A lysine standing beside a broad hydrophobic patch is the most distinctive residue of this site on a Sel1 repeat-containing protein from Pseudoduganella namucuonensis. The site is mostly helical, and the binder is a nanobody of 117 residues. All structures here are computed, and every statement about binding comes from a prediction of the interface rather than a measurement.

Target sequence: MFSVYSIQTANAAQWSTTTGTMYSWEDAYRHCANMRAAGRSDWRLPTALELNDRYKNSMSKPAWNPNGSQIDWLWSISKKDGGPYFLVNVNNGARSWDNNRRAFLTCVSDSTIDPNSWLEDADGAKKIKDWARVVKIIAPEAKKNNPEALVFLGKLTFDGTGVQKNEDEAFKLYMAAAKQGQAIGQLSIAALYELGRGTGKDIKSAIYWYEKAAAQNEPGAADAAARLRNAR

Starting nanobody: QVQLVESGGGLVQPGGSLRLSCAASRSPLFFFDMGWYRQAPGKERESVASHYGFLGTDYADSVKGRFTISRDNAKNTVYLQMNSLKPEDTAVYYCTTGLGNRPDGSWGQGTQVTVSS

Computed backbone of the complex, before any changes:
């Protein structure tokens, strides 16, 4: 029984100490993104789900709010309906979305509680226009062959946002997602074949991939396939 | 090169609503980040709303909560729903794939929106 055994259980999230300092959302995001502590460089603002989970499953509010009532609302990277960011009350787990305020923060590292946290973190980096950070967040997920990350990186690579524009590489990234059944990846590959971008133009392949996306009810895919069949 | 045609502009009273349409051709719409810009007389062209596909949407602070960008991939069309219109919303509105003033972006001819009592 070694510290390696403890490291395996430390796949549980690490959390920074909450202080009495309040931040705007952007300053809170940057603060956690820039944190280097406990030998880690993957610190971020938590998702609302991660904060609610910590409220439910931690020892109690005293463990992360030692003064009881001094600290109340914590920023998250989760949005309400694509709009304002959720805040979570450390004392009762309630959610708010009043962003015309400053609030407290806690940073999280190496959390597996919310498997989609990297998407919300990348969206936060996009919000502050830190495209290098967007790529830093999504590239490891794409290396793990995550189909959502492959589509995201495919788009950034096609556009040349945060990485060098490369349509051939974007095609490979989209194809890797499409082969796993990712509907947006399938739609994108179909369009790339139709347009001859990142690959040679190939209307038969375009129809094939449009029909795969249509089978998943991806909007516009069935109409695109029909259009190409009728033009032949 | 995608071709863009705006429609739906007109004269409306303060507090009214309009829906602008931008029909795209020669390329599938979902392939582009799309946006609406506007230019009032004597002012620089400014971003109003942007649609980044599955990455979401973004709005100018002056229109947030009142305007909604959306797209219909089956119709190859992007929309701007404008509610609670104000006189300061008076401008020519342009649909574009040239978000961030990208030089390779396509622009429509524009549609006039006039908000006056």
């Amino acid at each position: 029984m070694f510290s390696v055994y403890s490291i395996q259980t430390a796949n549980a999230a690490q959390w920074s100490t909450t202080t009495g300092t309040m931040y705007s959302w952007e300053d809170a995001y940057r603060h956690c993104a820039n944190m280097r502590a406990a030998g880690r460089s993957d610190w971020r603002l938590p998702t609302a789900l991660e904060l609610n989970d910590r409220y439910k499953n931690s020892m109690s509010k005293p463990a992360w709010n030692p003064n009881g009532s001094q600290i109340d609302w914590l920023w998250s990277i989760s949005k309400k309906d694509g709009g304002p960011y959720f805040l979570v009350n450390v004392n009762n787990g309630a959610r708010s979305w009043d962003n015309n305020r400053r609030a407290f923060l806690t940073c999280v590292s190496d959390s597996t509680i919310d498997p989609n946290s990297w998407l919300e973190d990348a969206d936060g980096a996009k919000k502050i226009k830190d495209w290098a950070r967007v790529v830093k967040i999504i590239a490891p997920e794409a290396k793990k062959n995550n189909p959502e990350a492959l589509v995201f990186l495919g788009k950034l690579t096609f556009d040349g946002t945060g990485v060098q524009k490369n349509e051939d590489e974007a095609f490979k990234l989209y194809m890797a997602a499409a082969k796993q059944g990712q509907a947006i990846g399938q739609l994108s590959i179909a369009a790339l074949y139709e347009l001859g971008r990142g690959t040679g133009k190939d209307i038969k392949s375009a129809i094939y991939w449009y029909e795969k996306a249509a089978a998943q009810n991806e909007p516009g895919a069935a109409d695109a396939a029909a259009r190409l069949r009728n033009a032949r | 090169q995608v071709q863009l045609v705006e429609s739906g502009g007109g004269l409306v009273q303060p507090g009214g609503s309009l829906r602008l349409s931008c029909a795209a051709s020669r390329s599938p719409l979902f392939f582009f980040d799309m946006g609406w810009y506007r230019q009032a007389p004597g002012k620089e062209r400014e971003s109003v709303a942007s649609h980044y596909g599955f990455l979401g949407t973004d709005y100018a602070d002056s229109v947030k909560g009142r305007f909604t960008i959306s797209r219909d991939n089956a119709k190859n069309t992007v929309y701007l729903q404008m509610n609670s219109l104000k006189p300061e919303d008076t401008a020519v509105y342009y649909c574009t794939t040239g978000l961030g003033n990208r030089p390779d972006g396509s622009w429509g001819q524009g549609t006039q929106v006039t908000v006056s009592s």

Residues are numbered sequentially along each chain, without an antibody numbering scheme. In the starting model, the target's lysine, Lys155, forms a salt bridge with the binder's Asp33. From CDR1, the binder's Pro28, Phe30 and Phe31 lie against a patch that includes the target's Phe158, Leu187, Ala191, Leu192 and Leu195. From CDR2, Phe54 and Leu55 gather around the target's Phe152 and Lys155, while Arg102 in CDR3 hydrogen-bonds to the target's Thr161. Each trial makes one substitution in the best design so far.

## Trial 1: arginine in place of Gly98

Relative to the starting design, arginine in place of Gly98 is predicted to strengthen the association with the target. Neither residue holds a steady contact with the target from this CDR3 position. Elsewhere, the binder's framework residue Asn73 comes to rest against the target's Pro219. Replacing a flexible glycine may restrict the loop's shape, but the contacts offer no direct explanation. Arg98 is carried forward.

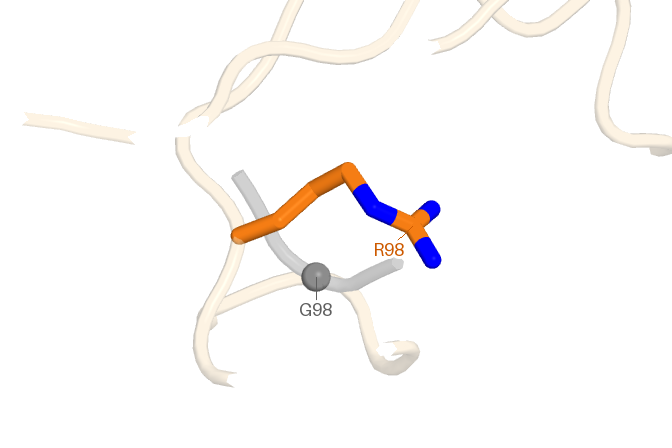
Arginine (orange) in place of Gly98 (gray), with no target residue, blue in these close-ups, near enough to be drawn. Here and below, any dashes link polar atoms that lie close in one sampled model; a bond that most other predictions lack is treated as absent in the text.

## Trial 2: histidine in place of Phe30

For histidine in place of Phe30, the model expects binding to rise. In the design carrying Arg98, this CDR1 phenylalanine lies against the target's Leu187, Ala191 and Tyr210. Histidine gives up Ala191, keeps Leu187 and Tyr210, and adds a hydrogen bond to the tyrosine. The contact between the binder's Asn73 and the target's Pro219 disappears.

A small ring with polar nitrogens plausibly suits a spot where a leucine adjoins a tyrosine hydroxyl, since it can pair with the hydroxyl while still covering hydrophobic surface. His30 is carried forward.

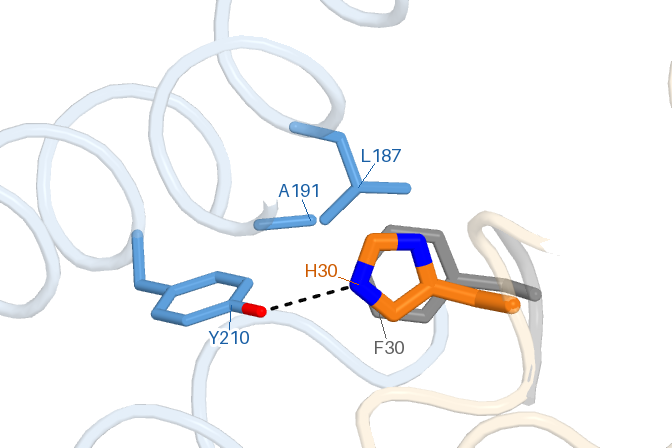
Histidine in place of Phe30, with the target's Leu187, Ala191 and Tyr210.

## Trial 3: serine in place of Gly53

Carrying serine in place of Gly53, the binder is predicted to bind far worse than the best design so far. The CDR2 glycine has no lasting contact with the target, and serine only grazes the target's Lys155, so contacts do not account for a loss this large. Glycine allows backbone angles that other residues resist, and the loop may need them to present the neighboring Phe54 and Leu55. Gly53 stays.

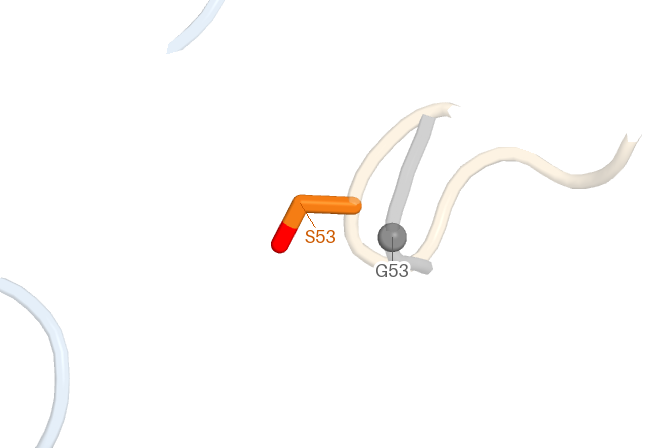
Serine in place of Gly53, with no target residue close enough to be drawn.

## Trial 4: isoleucine in place of His30

Putting isoleucine in place of His30 should, by the prediction, make binding much weaker. Isoleucine still meets the target's Leu187 but loses both the packing and the hydrogen bond with Tyr210. The effect spreads along CDR1: the binder's Pro28 leaves the target's Ala191 and Glu194, and its Phe32 leaves Leu195. A branched aliphatic side chain has no polar group to offer the tyrosine, and it seems to unseat the surrounding loop as well. His30 stays.

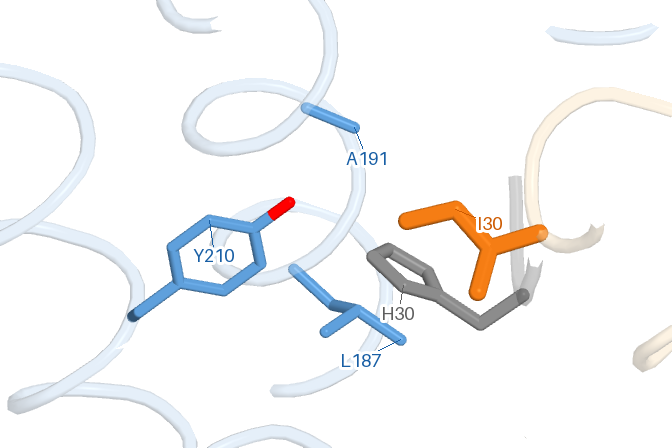
Isoleucine in place of His30, with the target's Leu187, Ala191 and Tyr210.

## Trial 5: asparagine in place of Asp33

With asparagine in place of Asp33, predicted binding deteriorates versus the best design so far. The CDR1 aspartate forms a salt bridge with the target's Lys155 but also sits near the like-charged Asp159. Neutral asparagine removes that repulsion and hydrogen-bonds to both.

Other contacts shift too. The binder's Phe54 gains a backbone hydrogen bond to the target's Lys126, Leu55 reaches Leu156, and Leu99 reaches Arg197. Meanwhile Phe54 loses the target's Ile184, and His30 loses its hydrogen bond to Tyr210. The salt bridge appears to be worth the nearby repulsion, although these other losses may contribute. Asp33 stays.

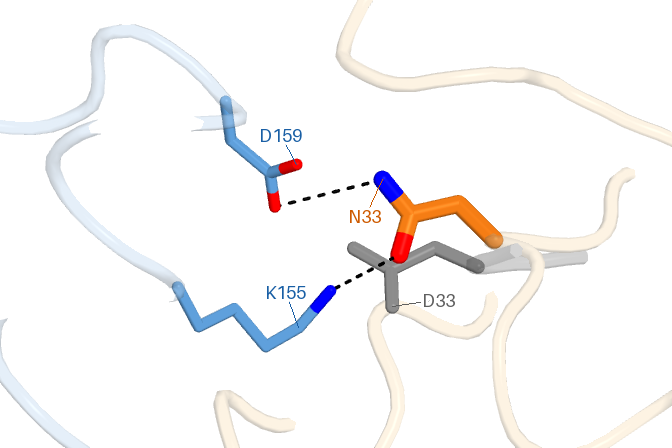
Asparagine in place of Asp33, with the target's Lys155 and Asp159.

## Trial 6: leucine in place of Phe31

Relative to the best design so far, leucine in place of Phe31 weakens the modelled association. This CDR1 phenylalanine nestles among the target's Phe158, Tyr174, Ser188, Ala191 and Leu192. Leucine no longer reaches Tyr174 or Ser188. The binder's His30 also stops packing against the target's Tyr210, though its Leu99 picks up Lys165. Leucine is hydrophobic but shorter, and it probably underfills a hollow lined partly with aromatic rings. Phe31 stays.

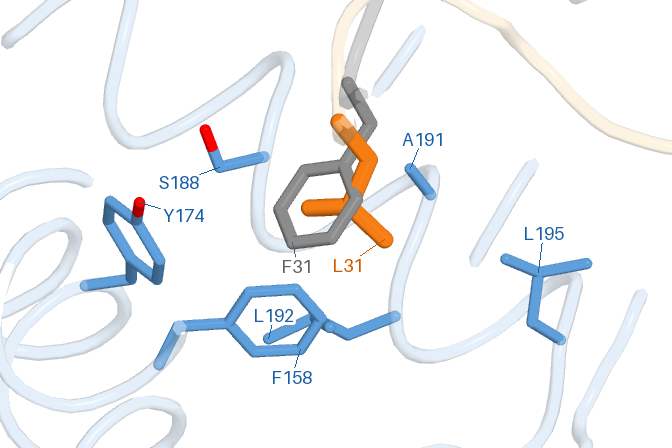
Leucine in place of Phe31, with the target's Phe158, Tyr174, Ser188, Ala191, Leu192 and Leu195.

## Trial 7: tyrosine in place of His30

For tyrosine in place of His30, the model expects binding to fall. Like histidine, tyrosine rests against the target's Leu187 and Tyr210 and hydrogen-bonds to the latter, so the contacts do not explain the difference. The larger ring may fit less comfortably or make the bond with poorer geometry. A hydrogen bond to Tyr210 is evidently not enough by itself, and His30 stays.

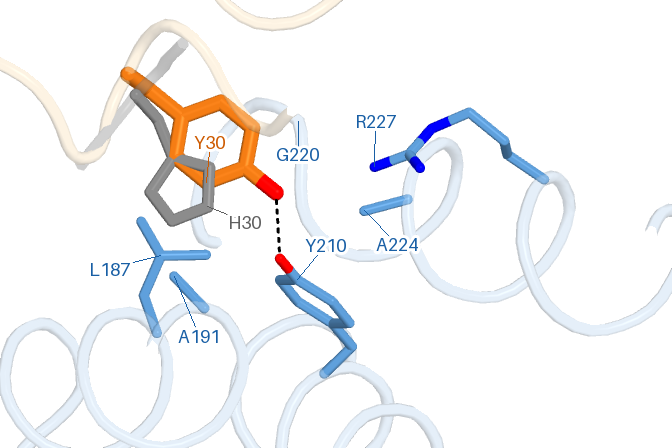
Tyrosine in place of His30, with the target's Leu187, Ala191, Tyr210, Gly220, Ala224 and Arg227.

## Trial 8: threonine in place of Asp58

Carrying threonine in place of Asp58, the binder is expected to bind worse than the best design so far. The CDR2 aspartate forms a salt bridge with Lys129 in a loop of the target, whereas threonine makes no stable contact. Threonine is polar but uncharged, so the lost charge pair is the likely cause. Asp58 stays.

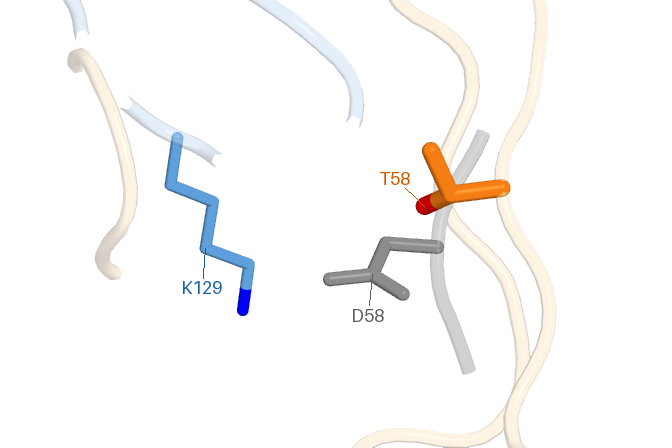
Threonine in place of Asp58, with the target's Lys129.

## Trial 9: histidine in place of Arg26

Putting histidine in place of Arg26 should make little difference to predicted binding. The CDR1 arginine only brushes the target's Glu194 and Arg227, and histidine keeps a faint contact with Arg227. Neither side chain engages firmly, which suggests a position on the rim of the interface. Arg26 stays.

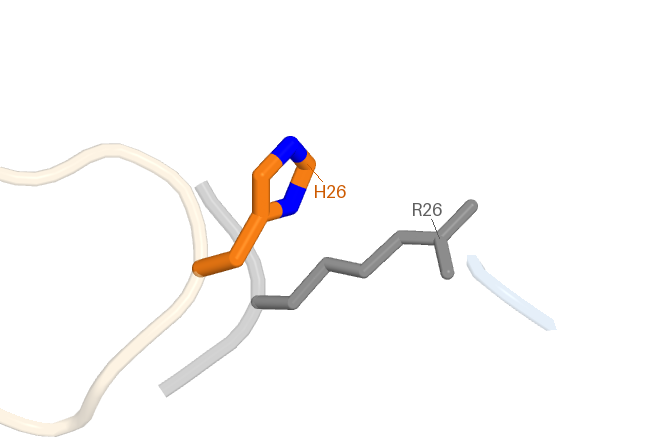
Histidine in place of Arg26, with no target residue close enough to be drawn.

## Trial 10: phenylalanine in place of Leu55

With phenylalanine in place of Leu55, computed binding deteriorates. The CDR2 leucine lies against the target's Lys126, Phe152 and Lys155 and makes a backbone hydrogen bond to Lys126. Phenylalanine keeps the packing and extends it to Leu156, but the hydrogen bond goes, and the binder's neighboring Phe54 loses the target's Phe152 and Lys155. The bulkier ring seems to gain its extra surface by displacing its neighbor. Leu55 stays.

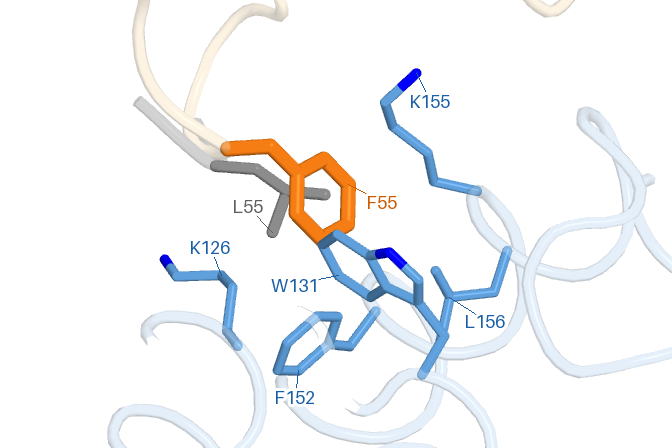
Phenylalanine in place of Leu55, with the target's Lys126, Trp131, Phe152, Lys155 and Leu156.

## Trial 11: methionine in place of Phe31

Relative to the best design so far, methionine in place of Phe31 is predicted to weaken the association greatly. Methionine retains the target's Phe158, Ser188, Ala191 and Leu192 but, like leucine, misses Tyr174. The binder's His30 loses its hydrogen bond to the target's Tyr210, and its Phe32 slips off Leu195.

Both aliphatic replacements thus lose Tyr174 and disturb His30, suggesting that the rigid ring both fills the hollow and steadies CDR1. Methionine's flexibility may be why it fares worse than leucine despite keeping Ser188. Phe31 stays.

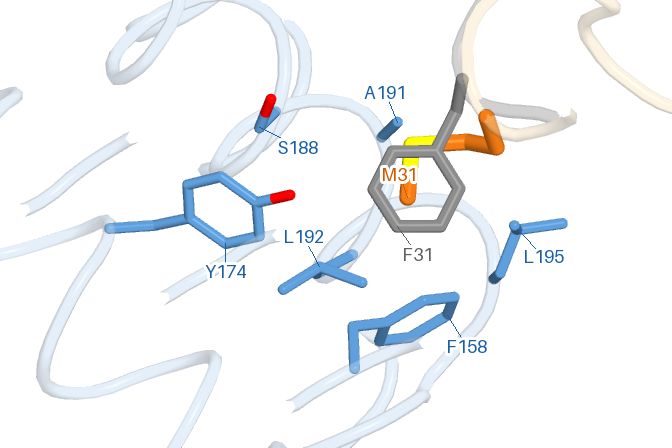
Methionine in place of Phe31, with the target's Phe158, Tyr174, Ser188, Ala191, Leu192 and Leu195.

## Trial 12: glycine in place of Ser27

For glycine in place of Ser27, the model expects binding to rise. The CDR1 serine skims the target's Arg227, and glycine skims both Arg227 and Glu194. Such light contact does little to explain the gain. Extra backbone freedom just before Pro28 may let the loop settle more easily against the target. Gly27 is carried forward alongside His30 and Arg98.

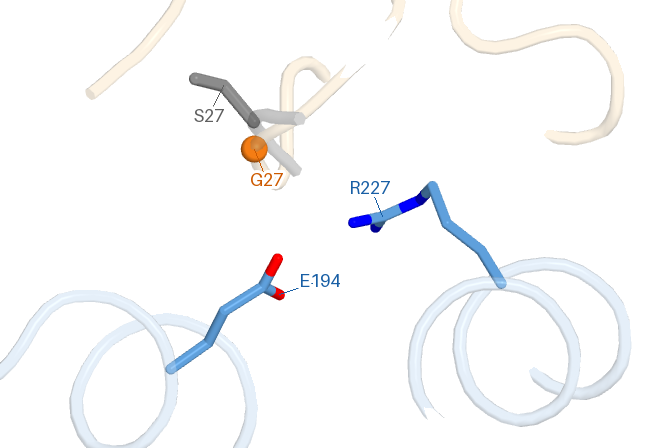
Glycine in place of Ser27, with the target's Glu194 and Arg227.

## Trial 13: tryptophan in place of Phe54

Carrying tryptophan in place of Phe54, the binder is predicted to bind much like the best design so far. Either ring at this CDR2 position sits against the target's Val151, Phe152, Lys155 and Ile184. This largely hydrophobic surface apparently has room for the bigger ring but offers it no new partner. Phe54 stays.

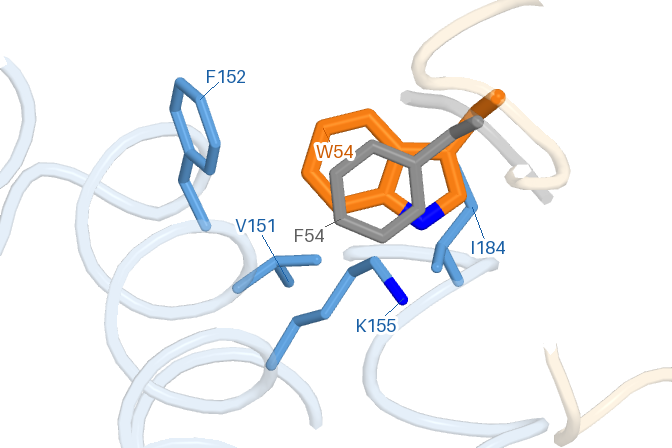
Tryptophan in place of Phe54, with the target's Val151, Phe152, Lys155 and Ile184.

## Trial 14: glycine in place of Asp58

Putting glycine in place of Asp58 should make predicted binding weaker. The salt bridge to the target's Lys129 disappears, and nothing replaces it. Glycine and threonine are very different residues, yet both lose this pairing and both fare worse, which points to the negative charge as the useful feature. Asp58 stays.

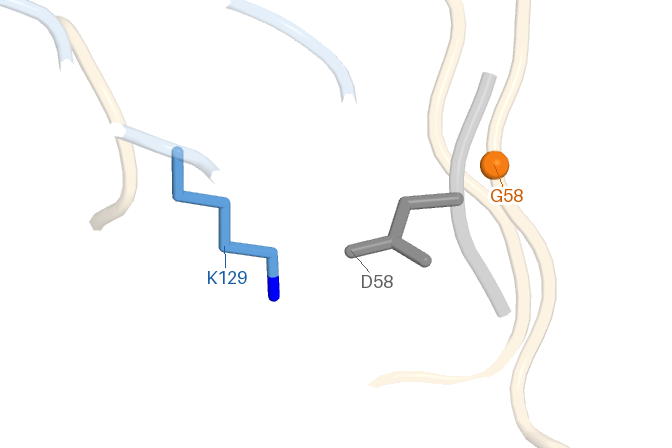
Glycine in place of Asp58, with the target's Lys129.

## Trial 15: phenylalanine in place of Pro28

With phenylalanine in place of Pro28, modelled binding deteriorates sharply. The CDR1 proline fits against the target's Ala191, Glu194 and Leu195. Phenylalanine abandons these for Leu187, Tyr210 and Gly220, and the binder's His30 loses both its packing and its hydrogen bond with Tyr210. A new backbone hydrogen bond from the binder's Phe54 to the target's Lys126 does not compensate. The large ring appears to compete for the histidine's surface, and the loop may also miss proline's rigidity. Pro28 stays.

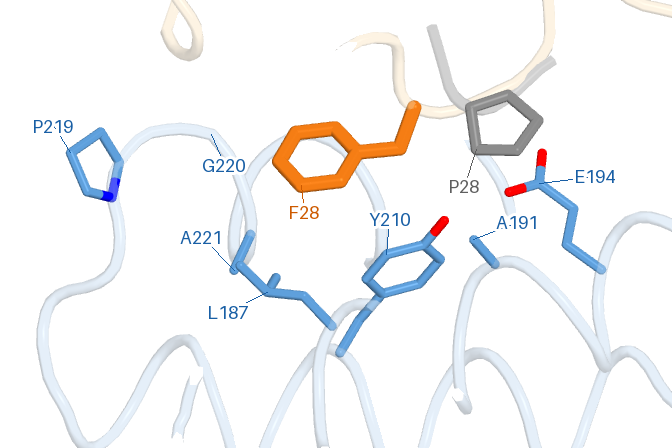
Phenylalanine in place of Pro28, with the target's Leu187, Ala191, Glu194, Tyr210, Pro219, Gly220 and Ala221.

## Trial 16: tyrosine in place of Arg102

Relative to the best design so far, tyrosine in place of Arg102 leaves the predicted association about the same. The CDR3 arginine hydrogen-bonds to the target's Thr161 in the starting model, but by this stage it has no persistent contact, and neither does tyrosine. The position seems to contribute little, and Arg102 stays.

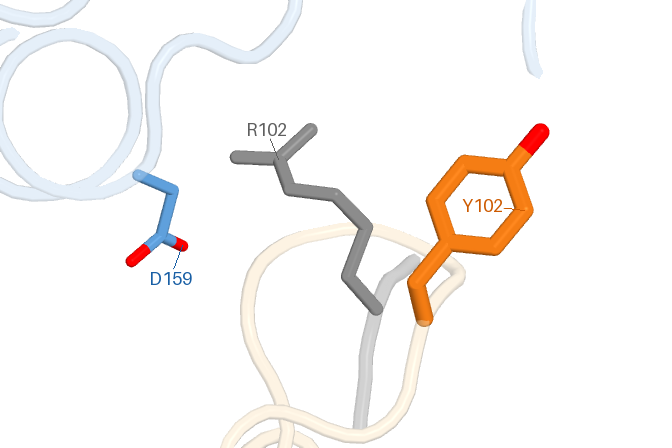
Tyrosine in place of Arg102, with the target's Asp159.

## The best design

The best design overall comes from trial 12 and carries glycine in place of Ser27, histidine in place of Phe30 and arginine in place of Gly98. It is predicted to bind far better than the starting nanobody, and its interface is modelled with confidence.

Final nanobody: QVQLVESGGGLVQPGGSLRLSCAASRGPLHFFDMGWYRQAPGKERESVASHYGFLGTDYADSVKGRFTISRDNAKNTVYLQMNSLKPEDTAVYYCTTRLGNRPDGSWGQGTQVTVSS

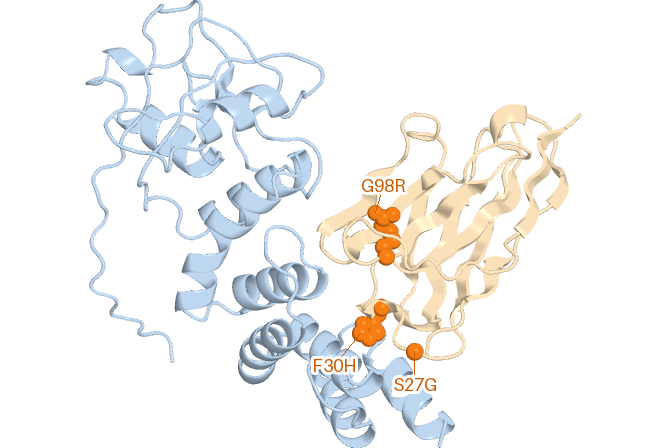
The whole final complex, with the target in pale blue, the binder in pale orange and the side chains that differ from the start as orange spheres.

## What this target wants

The predictions favor a CDR1 that fits the target's helical patch closely. That means compact Pro28 against the target's Ala191, Glu194 and Leu195, the small polar ring of His30 at Leu187 and Tyr210, and aromatic Phe31 in the hollow around Phe158, Tyr174 and Leu192. The binder's Phe32 also covers the target's Leu195, and its Leu99 in CDR3 meets Phe158, Asp159 and Lys165, though neither position is varied here.

In CDR2, the predictions favor phenylalanine or tryptophan at position 54, with the smaller Leu55 beside it. They also favor acidic side chains facing the target's lysines: Asp33 for Lys155 and Asp58 for Lys129. Gly27, Gly53 and Arg98 are preferred despite little or no contact, perhaps through loop shape, while positions 26 and 102 tolerate the substitutions tried.

The changes to avoid, going by these predictions, are removing either salt bridge, trading the ring at position 30 or 31 for an aliphatic chain, enlarging His30 to tyrosine, replacing Gly53 with even a serine, and adding bulk at position 28 or 55, where it displaces a neighbor from the target.